A minibinder for a glucose-family PTS IIA component

A methionine on a short helix sits at the heart of this site, with a pair of loop leucines nearby and polar residues around the rim. It belongs to the target, a Glc-family PTS system IIA component from Bacillota, which is paired here with an 85-residue minibinder. Every structure and outcome below is computed, with a model's assessment of the predicted interface taking the place of an assay.

Target sequence: MLKIFKRTKEDEVYSPVAGTCIKIEDVKDQMFANKLLGDGIAILPSKETIYAPIDGQLIMLANTKHAFGIKNKRGLEILVHVGLDSVKLKGKGFTVYKELHEHVRKGEAILSFDQALFEQEQIDMTVLIIITSKSVITHKTYGQVSSAHNIMKIAL

Starting binder: MDNEEYKEARDEIYKDGSDYVSYDVLRKVFNLVFRDYGFDDETKKEFKKKVEEVKKEAKKDKDGRITKEDLKKFLLYLVLNQVPQ

Predicted starting complex, target first:
């Protein structure tokens, strides 16, 4: 095996929103908390704008605008899911700034959500960042983050 | 709390380092999701078609198992097509 010529390269995932990173196991939705969609991290947001966590293409956008999928050139796929049970809003309170299949760079605004509406409707606004492709998360960052913080490193 | 069934499903998915899960685990996971989340009849029908397509592919080159990647793709499809109850 020529490991020296085949260096391990990691992708960096940046926080899509300012807030507090917590363990995904601690979210109130059992499908996400038990990692049925994959491993990841959760963020208790302090801001309303959701930014692209990586360079890539928007490959999925939920009918109700509460979630999107992004895939980079290496095949890393990430689901960003805004809120728990936010499908109840039927897309109300979401503003989307990008189109399906559009290529974006990390830090570009993808969508925003109306915090006041989430509070009024008693919707948990936890943001989930889930790695949905085959990969290994080699590092997670917890605690306070800005939207520019590296929150996960991904191998393969 | 009331998440023991989800924990059991998680444990079956991750019990070994395999890239595969059994069809019984697939059914268990989907039964939990259909019980606890809302989907219209069209989405349920389309989902059943996707499961049958994957089942045929798994029989060709697997011991009746599907990949964890395919399981995640199925769940992603459901999450993106969820409707309010």
């Amino acid at each position: 095996m020529l490991k020296i010529f085949k260096r391990t390269k990691e992708d960096e995932v940046y926080s899509p929103v300012a807030g507090t990173c917590i363990k995904i196991e601690d979210v109130k939705d059992q499908m996400f908390a038990n990692k049925l969609l994959g491993d990841g991290i959760a963020i208790l947001p302090s801001k309303e704008t959701i930014y692209a966590p990586i360079d890539g293409q928007l490959i999925m956008l939920a009918n109700t605008k509460h979630a999107f999928g992004i895939k980079n050139k290496r095949g890393l796929e990430i689901l960003v899911h805004v809120g728990l049970d936010s499908v109840k809003l039927k897309g109300k309170g979401f503003t989307v700034y990008k189109e399906l299949h559009e290529h974006v760079r990390k830090g570009e605004a993808i969508l925003s959500f109306d915090q006041a509406l989430f509070e009024q409707e008693q919707i948990d606004m936890t943001v989930l960042i889930i790695i949905t492709s085959k990969s290994v998360i080699t590092h997670k960052t917890y605690g306070q983050v800005s939207s520019a913080h590296n929150i996960m490193k991904i191998a393969l | 709390m009331d998440n023991e069934e989800y924990k059991e499903a998680r444990d079956e998915i991750y019990k070994d380092g395999s890239d595969y899960v059994s069809y019984d685990v697939l059914r268990k996971v989907f039964n939990l999701v259909f019980r606890d989340y809302g989907f219209d009849d069209e989405t349920k029908k389309e989902f059943k078609k996707k499961v049958e397509e994957v089942k045929k592919e798994a029989k060709k080159d697997k011991d009746g198992r599907i990949t964890k990647e395919d399981l995640k793709k199925f769940l992603l499809y459901l999450v993106l097509n969820q409707v309010p109850q």

At the start, the binder's first helix lies along the target's Gln30 to Leu36, while its fourth helix covers the target's Leu36, Leu37, Met60 and Leu79. Binder loops reach the target's Asp29, Met31, Val87 and Lys134. Each candidate is made from the best design so far, the incumbent, and compared with it.

With L80K, in the fourth helix, the binder is predicted to bind more tightly. Leu80 rested against the target's Met60 and Ala62. Lysine keeps the Met60 contact and hydrogen-bonds to the target's Asn63, with a backbone-to-backbone bond forming there too. A long aliphatic chain with a polar tip plausibly suits this boundary between greasy and polar surface. This candidate becomes the incumbent.

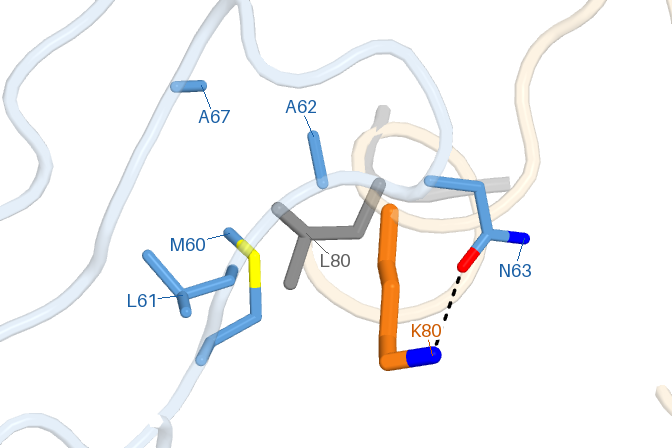
L80K beside the target's Met60, Ala62 and Asn63, with the old side chain gray, the new one orange and target residues blue. Throughout, dashed lines are the polar contacts of just the one model drawn; a bond that most other predictions lack is treated as absent in the text.

V83W has a negative predicted effect. Val83, in the binder's terminal loop, only grazes the target's Val87, whereas tryptophan lies against the target's Thr64 and Lys90. Elsewhere, the binder's Lys72 loses touch with the target's Thr132, so the added bulk may come at the expense of the fit further along. Valine stays.

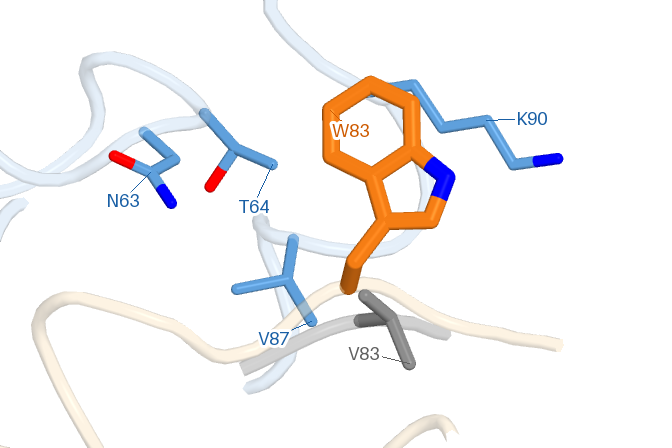
V83W with the target's Thr64, Val87 and Lys90.

The candidate Y14W+K72M is predicted to bind more weakly and is set aside. Tyr14, in the first helix, leans on the target's Lys35 and hydrogen-bonds to its backbone; tryptophan loses that bond and most of the contact. Methionine in the fourth helix preserves the packing of Lys72 against the target's Leu37 and Thr132. The binder's Arg10 also gives up its bond to the target's Asn34. The visible losses lie mainly along the first helix, but either mutation could be responsible.

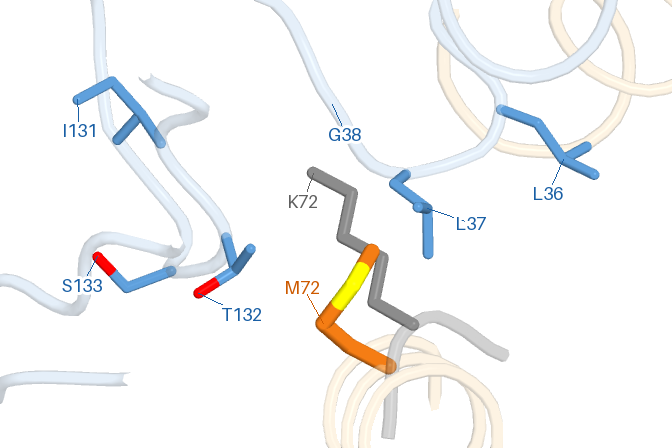
K72M with the target's Leu37 and Thr132.

For N3K+K72R, the predicted effect is positive. Lys3, early in the first helix, touches the target's Gln30 as Asn3 did, and the binder's Met1 now joins it. Arg72 retains the contacts with the target's Leu37 and Thr132 and adds a hydrogen bond to the Thr132 backbone. Arginine's broad guanidinium group is well suited to meeting an exposed carbonyl, though this comparison cannot divide the credit. Both mutations join L80K in the incumbent.

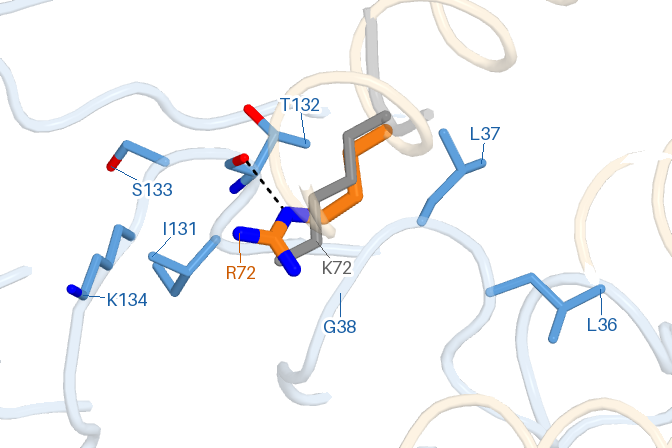
K72R with the target's Leu37, Thr132 and Ser133.

Y6F+Q82P is predicted to bind much more weakly. Tyr6, in the first helix, spans the target's Gln30, Met31, Asn34 and Leu36, and without its hydroxyl it no longer reaches Asn34. Proline in the terminal loop keeps the contact of Gln82 with the target's Val87 and adds the target's Thr64 and His66, but it also constrains the backbone. The salt bridge from the binder's Asp19 to the target's Lys134 disappears as well. Neither mutation is retained.

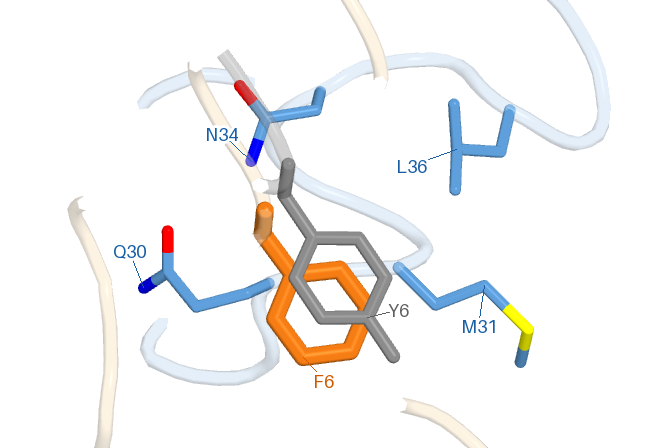
Y6F with the target's Gln30, Met31, Asn34 and Leu36.

A large negative effect is predicted for Y37F+L75F. From a binder loop, Tyr37 lies against the target's Asp29 and Met31, hydrogen-bonding to Asp29 and to the Met31 backbone. Phenylalanine keeps only the packing with Met31. In the fourth helix, Phe75 covers the target's Leu36 and Leu37 just as Leu75 did, while the binder's Lys80 loses a bond to the target's Asn63. The missing hydroxyl is a plausible cause, although it is not tested alone, and the incumbent stands.

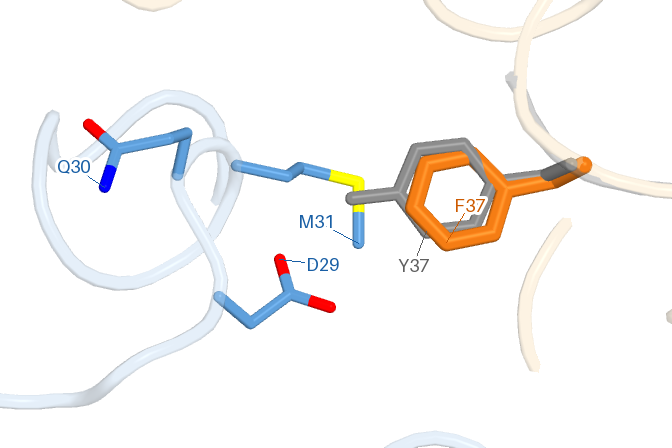
Y37F with the target's Asp29 and Met31.

Y14F+Y37R gives a binder expected to bind far more weakly, and it is dropped. Phe14 cannot hydrogen-bond to the backbone of the target's Lys35 and scarcely meets that residue. Arg37 forms salt bridges with the target's Asp29 and Asp85 and still touches the target's Met31, but loses the bond to its backbone. Charge pairing looks attractive here, yet it does not make up for the removal of both tyrosines.

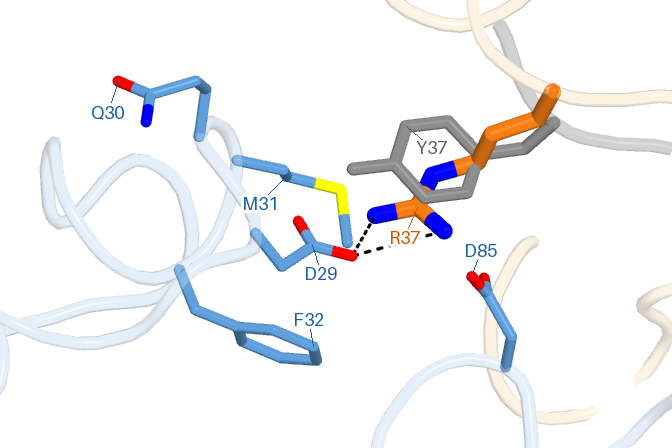
Y37R with the target's Asp29, Met31 and Asp85.

The predicted effect of Y37A is strongly negative. Alanine makes no lasting contact with the target, so the packing and hydrogen bonds at the target's Asp29 and Met31 all go. Further away, the binder's Arg72 loses its bond to the target's Thr132. As a single mutation, this shows that the modelled interface depends heavily on Tyr37, which remains in place.

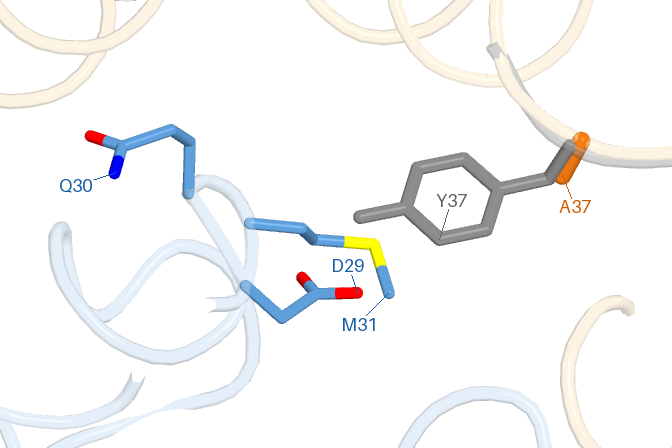
Y37A with the target's Asp29, Gln30 and Met31.

On its own, L75F is predicted to weaken binding. The ring adds the target's Met31 to the Leu36 and Leu37 contacts that leucine makes, but the binder's neighbouring Leu76 comes away from the target's Leu37 and Thr132. The larger side chain may crowd an already filled patch, and Leu75 is kept. The loss is smaller than for Y37F+L75F, suggesting that Y37F contributes to that pair's decline.

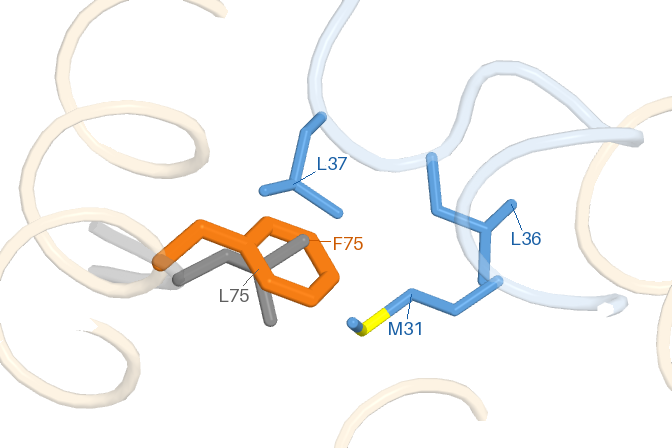
L75F with the target's Met31, Leu36 and Leu37.

Restoring lysine with R72K has a negative predicted effect. Packing against the target's Leu37 and Thr132 survives, and the only contact lost is the hydrogen bond to the Thr132 backbone. Since Lys3 is still present, this isolates a benefit from Arg72, probably through that bond. Whether N3K helps remains open, and the incumbent keeps both.

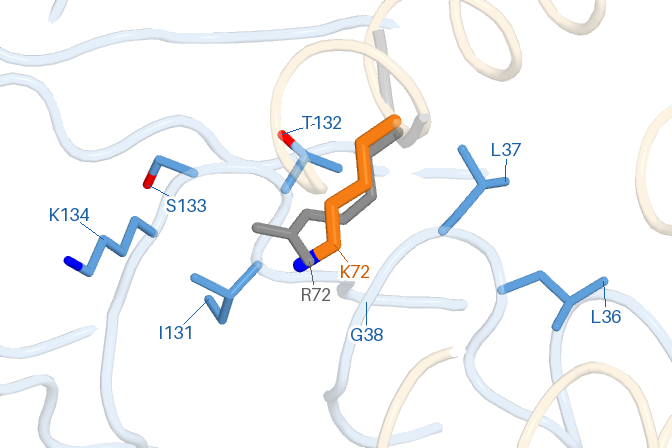
R72K with the target's Leu37 and Thr132.

I13F+Y37G is predicted to bind much less tightly. Position 13, in the first helix, only brushes the target's Leu36 with either side chain. Glycine abandons the contacts of Tyr37 with the target's Asp29 and Met31 and may also loosen the binder's loop. The result echoes Y37A, so losing the tyrosine could be explanation enough. The pair is discarded.

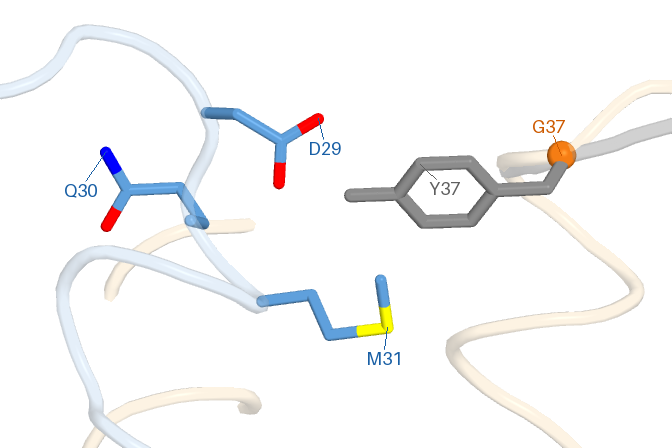
Y37G with the target's Asp29 and Met31.

With K7R+R72Q, predicted binding is weaker. Arg7, like Lys7, stays at the fringe of the first helix's contact with the target's Asn34. Gln72 still lies against the target's Leu37 and Thr132, but exchanges the Thr132 backbone bond for bonds to the backbone of the target's Leu37 and Ile131. The particular partner, or arginine's charge, may matter more than hydrogen bonding as such, although K7R cannot be excluded. The incumbent is unchanged.

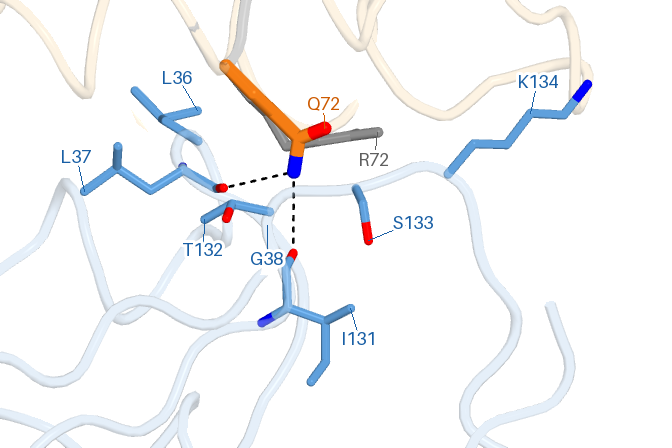
R72Q with the target's Leu37, Ile131 and Thr132.

The predicted effect of K7Y is negative. Tyrosine settles against the target's Asn34, which lysine hardly reaches, while the binder's Arg72 loses its bond to the backbone of the target's Thr132. That distant change may outweigh the local gain, though the contacts do not show how the two are linked. Lys7 stays.

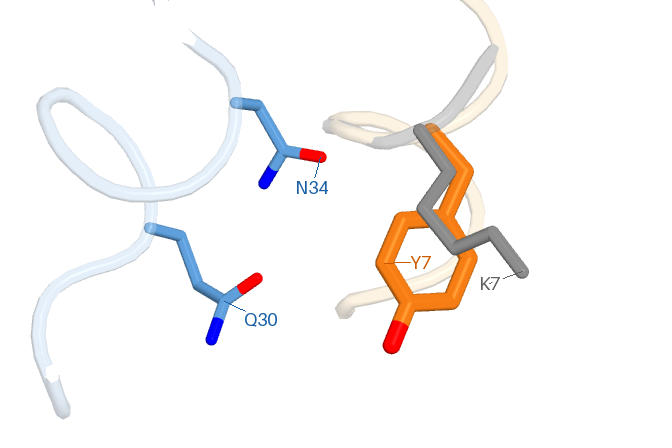
K7Y with the target's Gln30 and Asn34.

Y6F+V83D is predicted to bind far more weakly and is not kept. Phe6 again loses the target's Asn34, and Asp83 gives up valine's faint contact with the target's Val87 without finding another partner. Two large losses now share Y6F, which casts suspicion on removing the hydroxyl, but each also alters the binder's terminal loop.

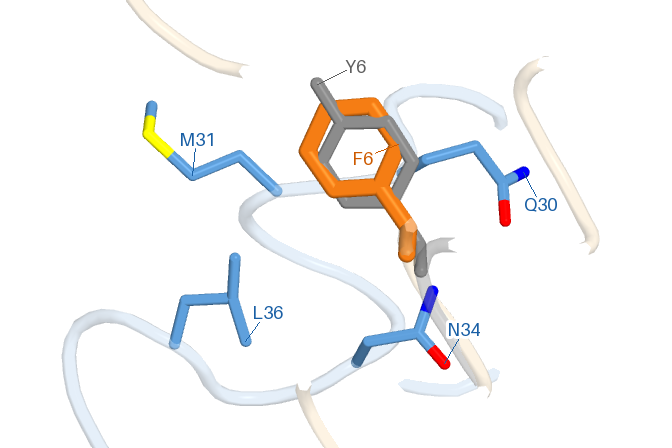
Y6F, from the candidate that also carries V83D, with the target's Gln30, Met31, Asn34 and Leu36.

For R72W, the model predicts weaker binding. Tryptophan spreads beyond the target's Leu37 and Thr132 to its Gly38 and Ser133, and hydrogen-bonds to the backbone of the target's Leu36 instead of Thr132. Broader coverage apparently does not replace arginine's charge or its particular bond, so Arg72 is retained.

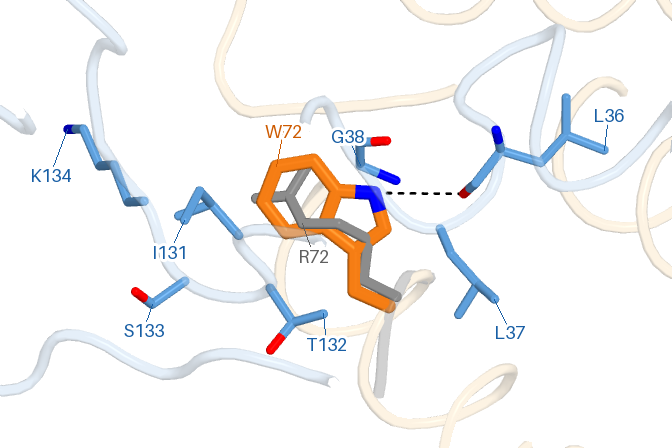
R72W with the target's Leu36, Leu37, Gly38, Thr132 and Ser133.

L76T leaves predicted binding about the same. Leu76, in the fourth helix, sits against the target's Leu37, Leu79 and Thr132, whereas the smaller threonine only skims the surface. New contacts appear elsewhere, including a bond from the binder's Arg72 to the backbone of the target's Ser133, and these may compensate. With no clear gain, leucine stays.

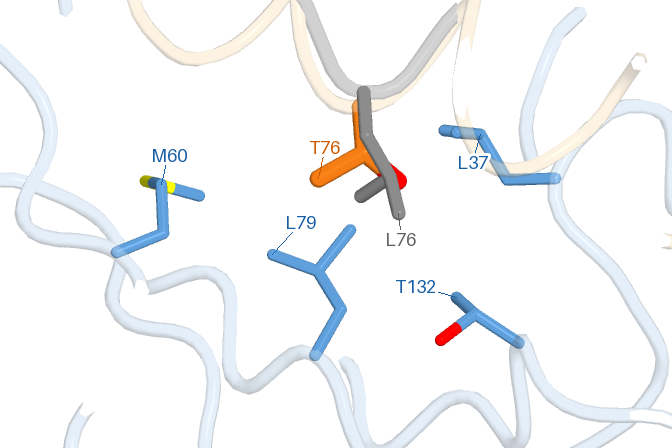
L76T with the target's Leu37, Met60, Leu79 and Thr132.

The candidate Q82W is predicted to bind more weakly and is set aside. Glutamine touches the target's Val87, and tryptophan keeps that contact while reaching the target's Met31, His66 and His81. Nothing is visibly lost, so the contacts do not explain the result.

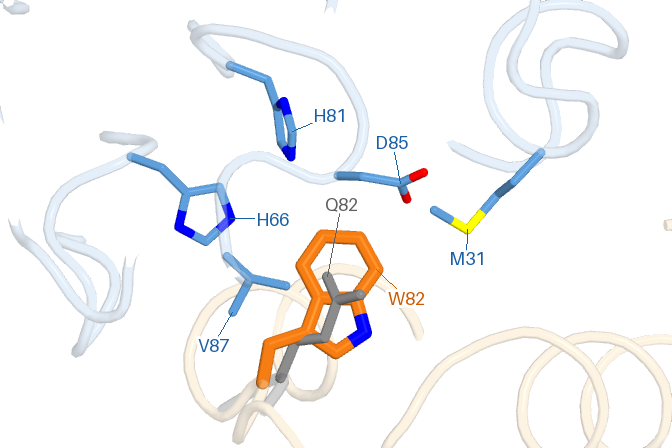
Q82W with the target's Met31, His66, His81 and Val87.

The best design overall carries N3K+K72R+L80K. It is predicted to bind much more tightly than the starting binder, and its interface is modelled with confidence.

Final binder: MDKEEYKEARDEIYKDGSDYVSYDVLRKVFNLVFRDYGFDDETKKEFKKKVEEVKKEAKKDKDGRITKEDLRKFLLYLVKNQVPQ

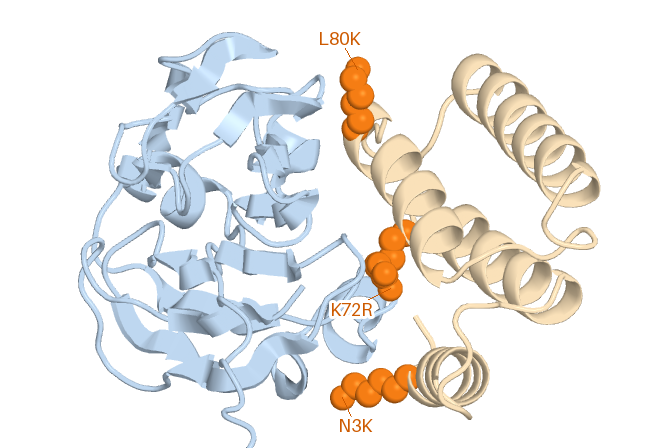
The final complex, with the target pale blue, the binder pale orange and the side chains changed by N3K+K72R+L80K as orange spheres.

The predictions favor a binder that combines modest hydrophobic packing with well-placed hydrogen bonds. Binder position 37 calls for tyrosine, which both covers the target's Met31 and bonds to its backbone and to the target's Asp29. Position 72 does best with arginine directed at the backbone of the target's Thr132, and position 80 prefers lysine to leucine between the target's Met60 and Asn63. Leucine suits position 75, over the target's Leu36 and Leu37, while position 76 tolerates threonine. Tyrosines at binder positions 6 and 14, facing the target's Gln30 to Leu36, appear worth keeping, although they are changed only alongside other mutations.

The predictions argue against removing these tyrosines, Tyr37 above all, and against adding aromatic bulk simply to touch more of the target. Larger rings at binder positions 7, 72, 75, 82 and 83 each make new contacts, and each is predicted to bind more weakly.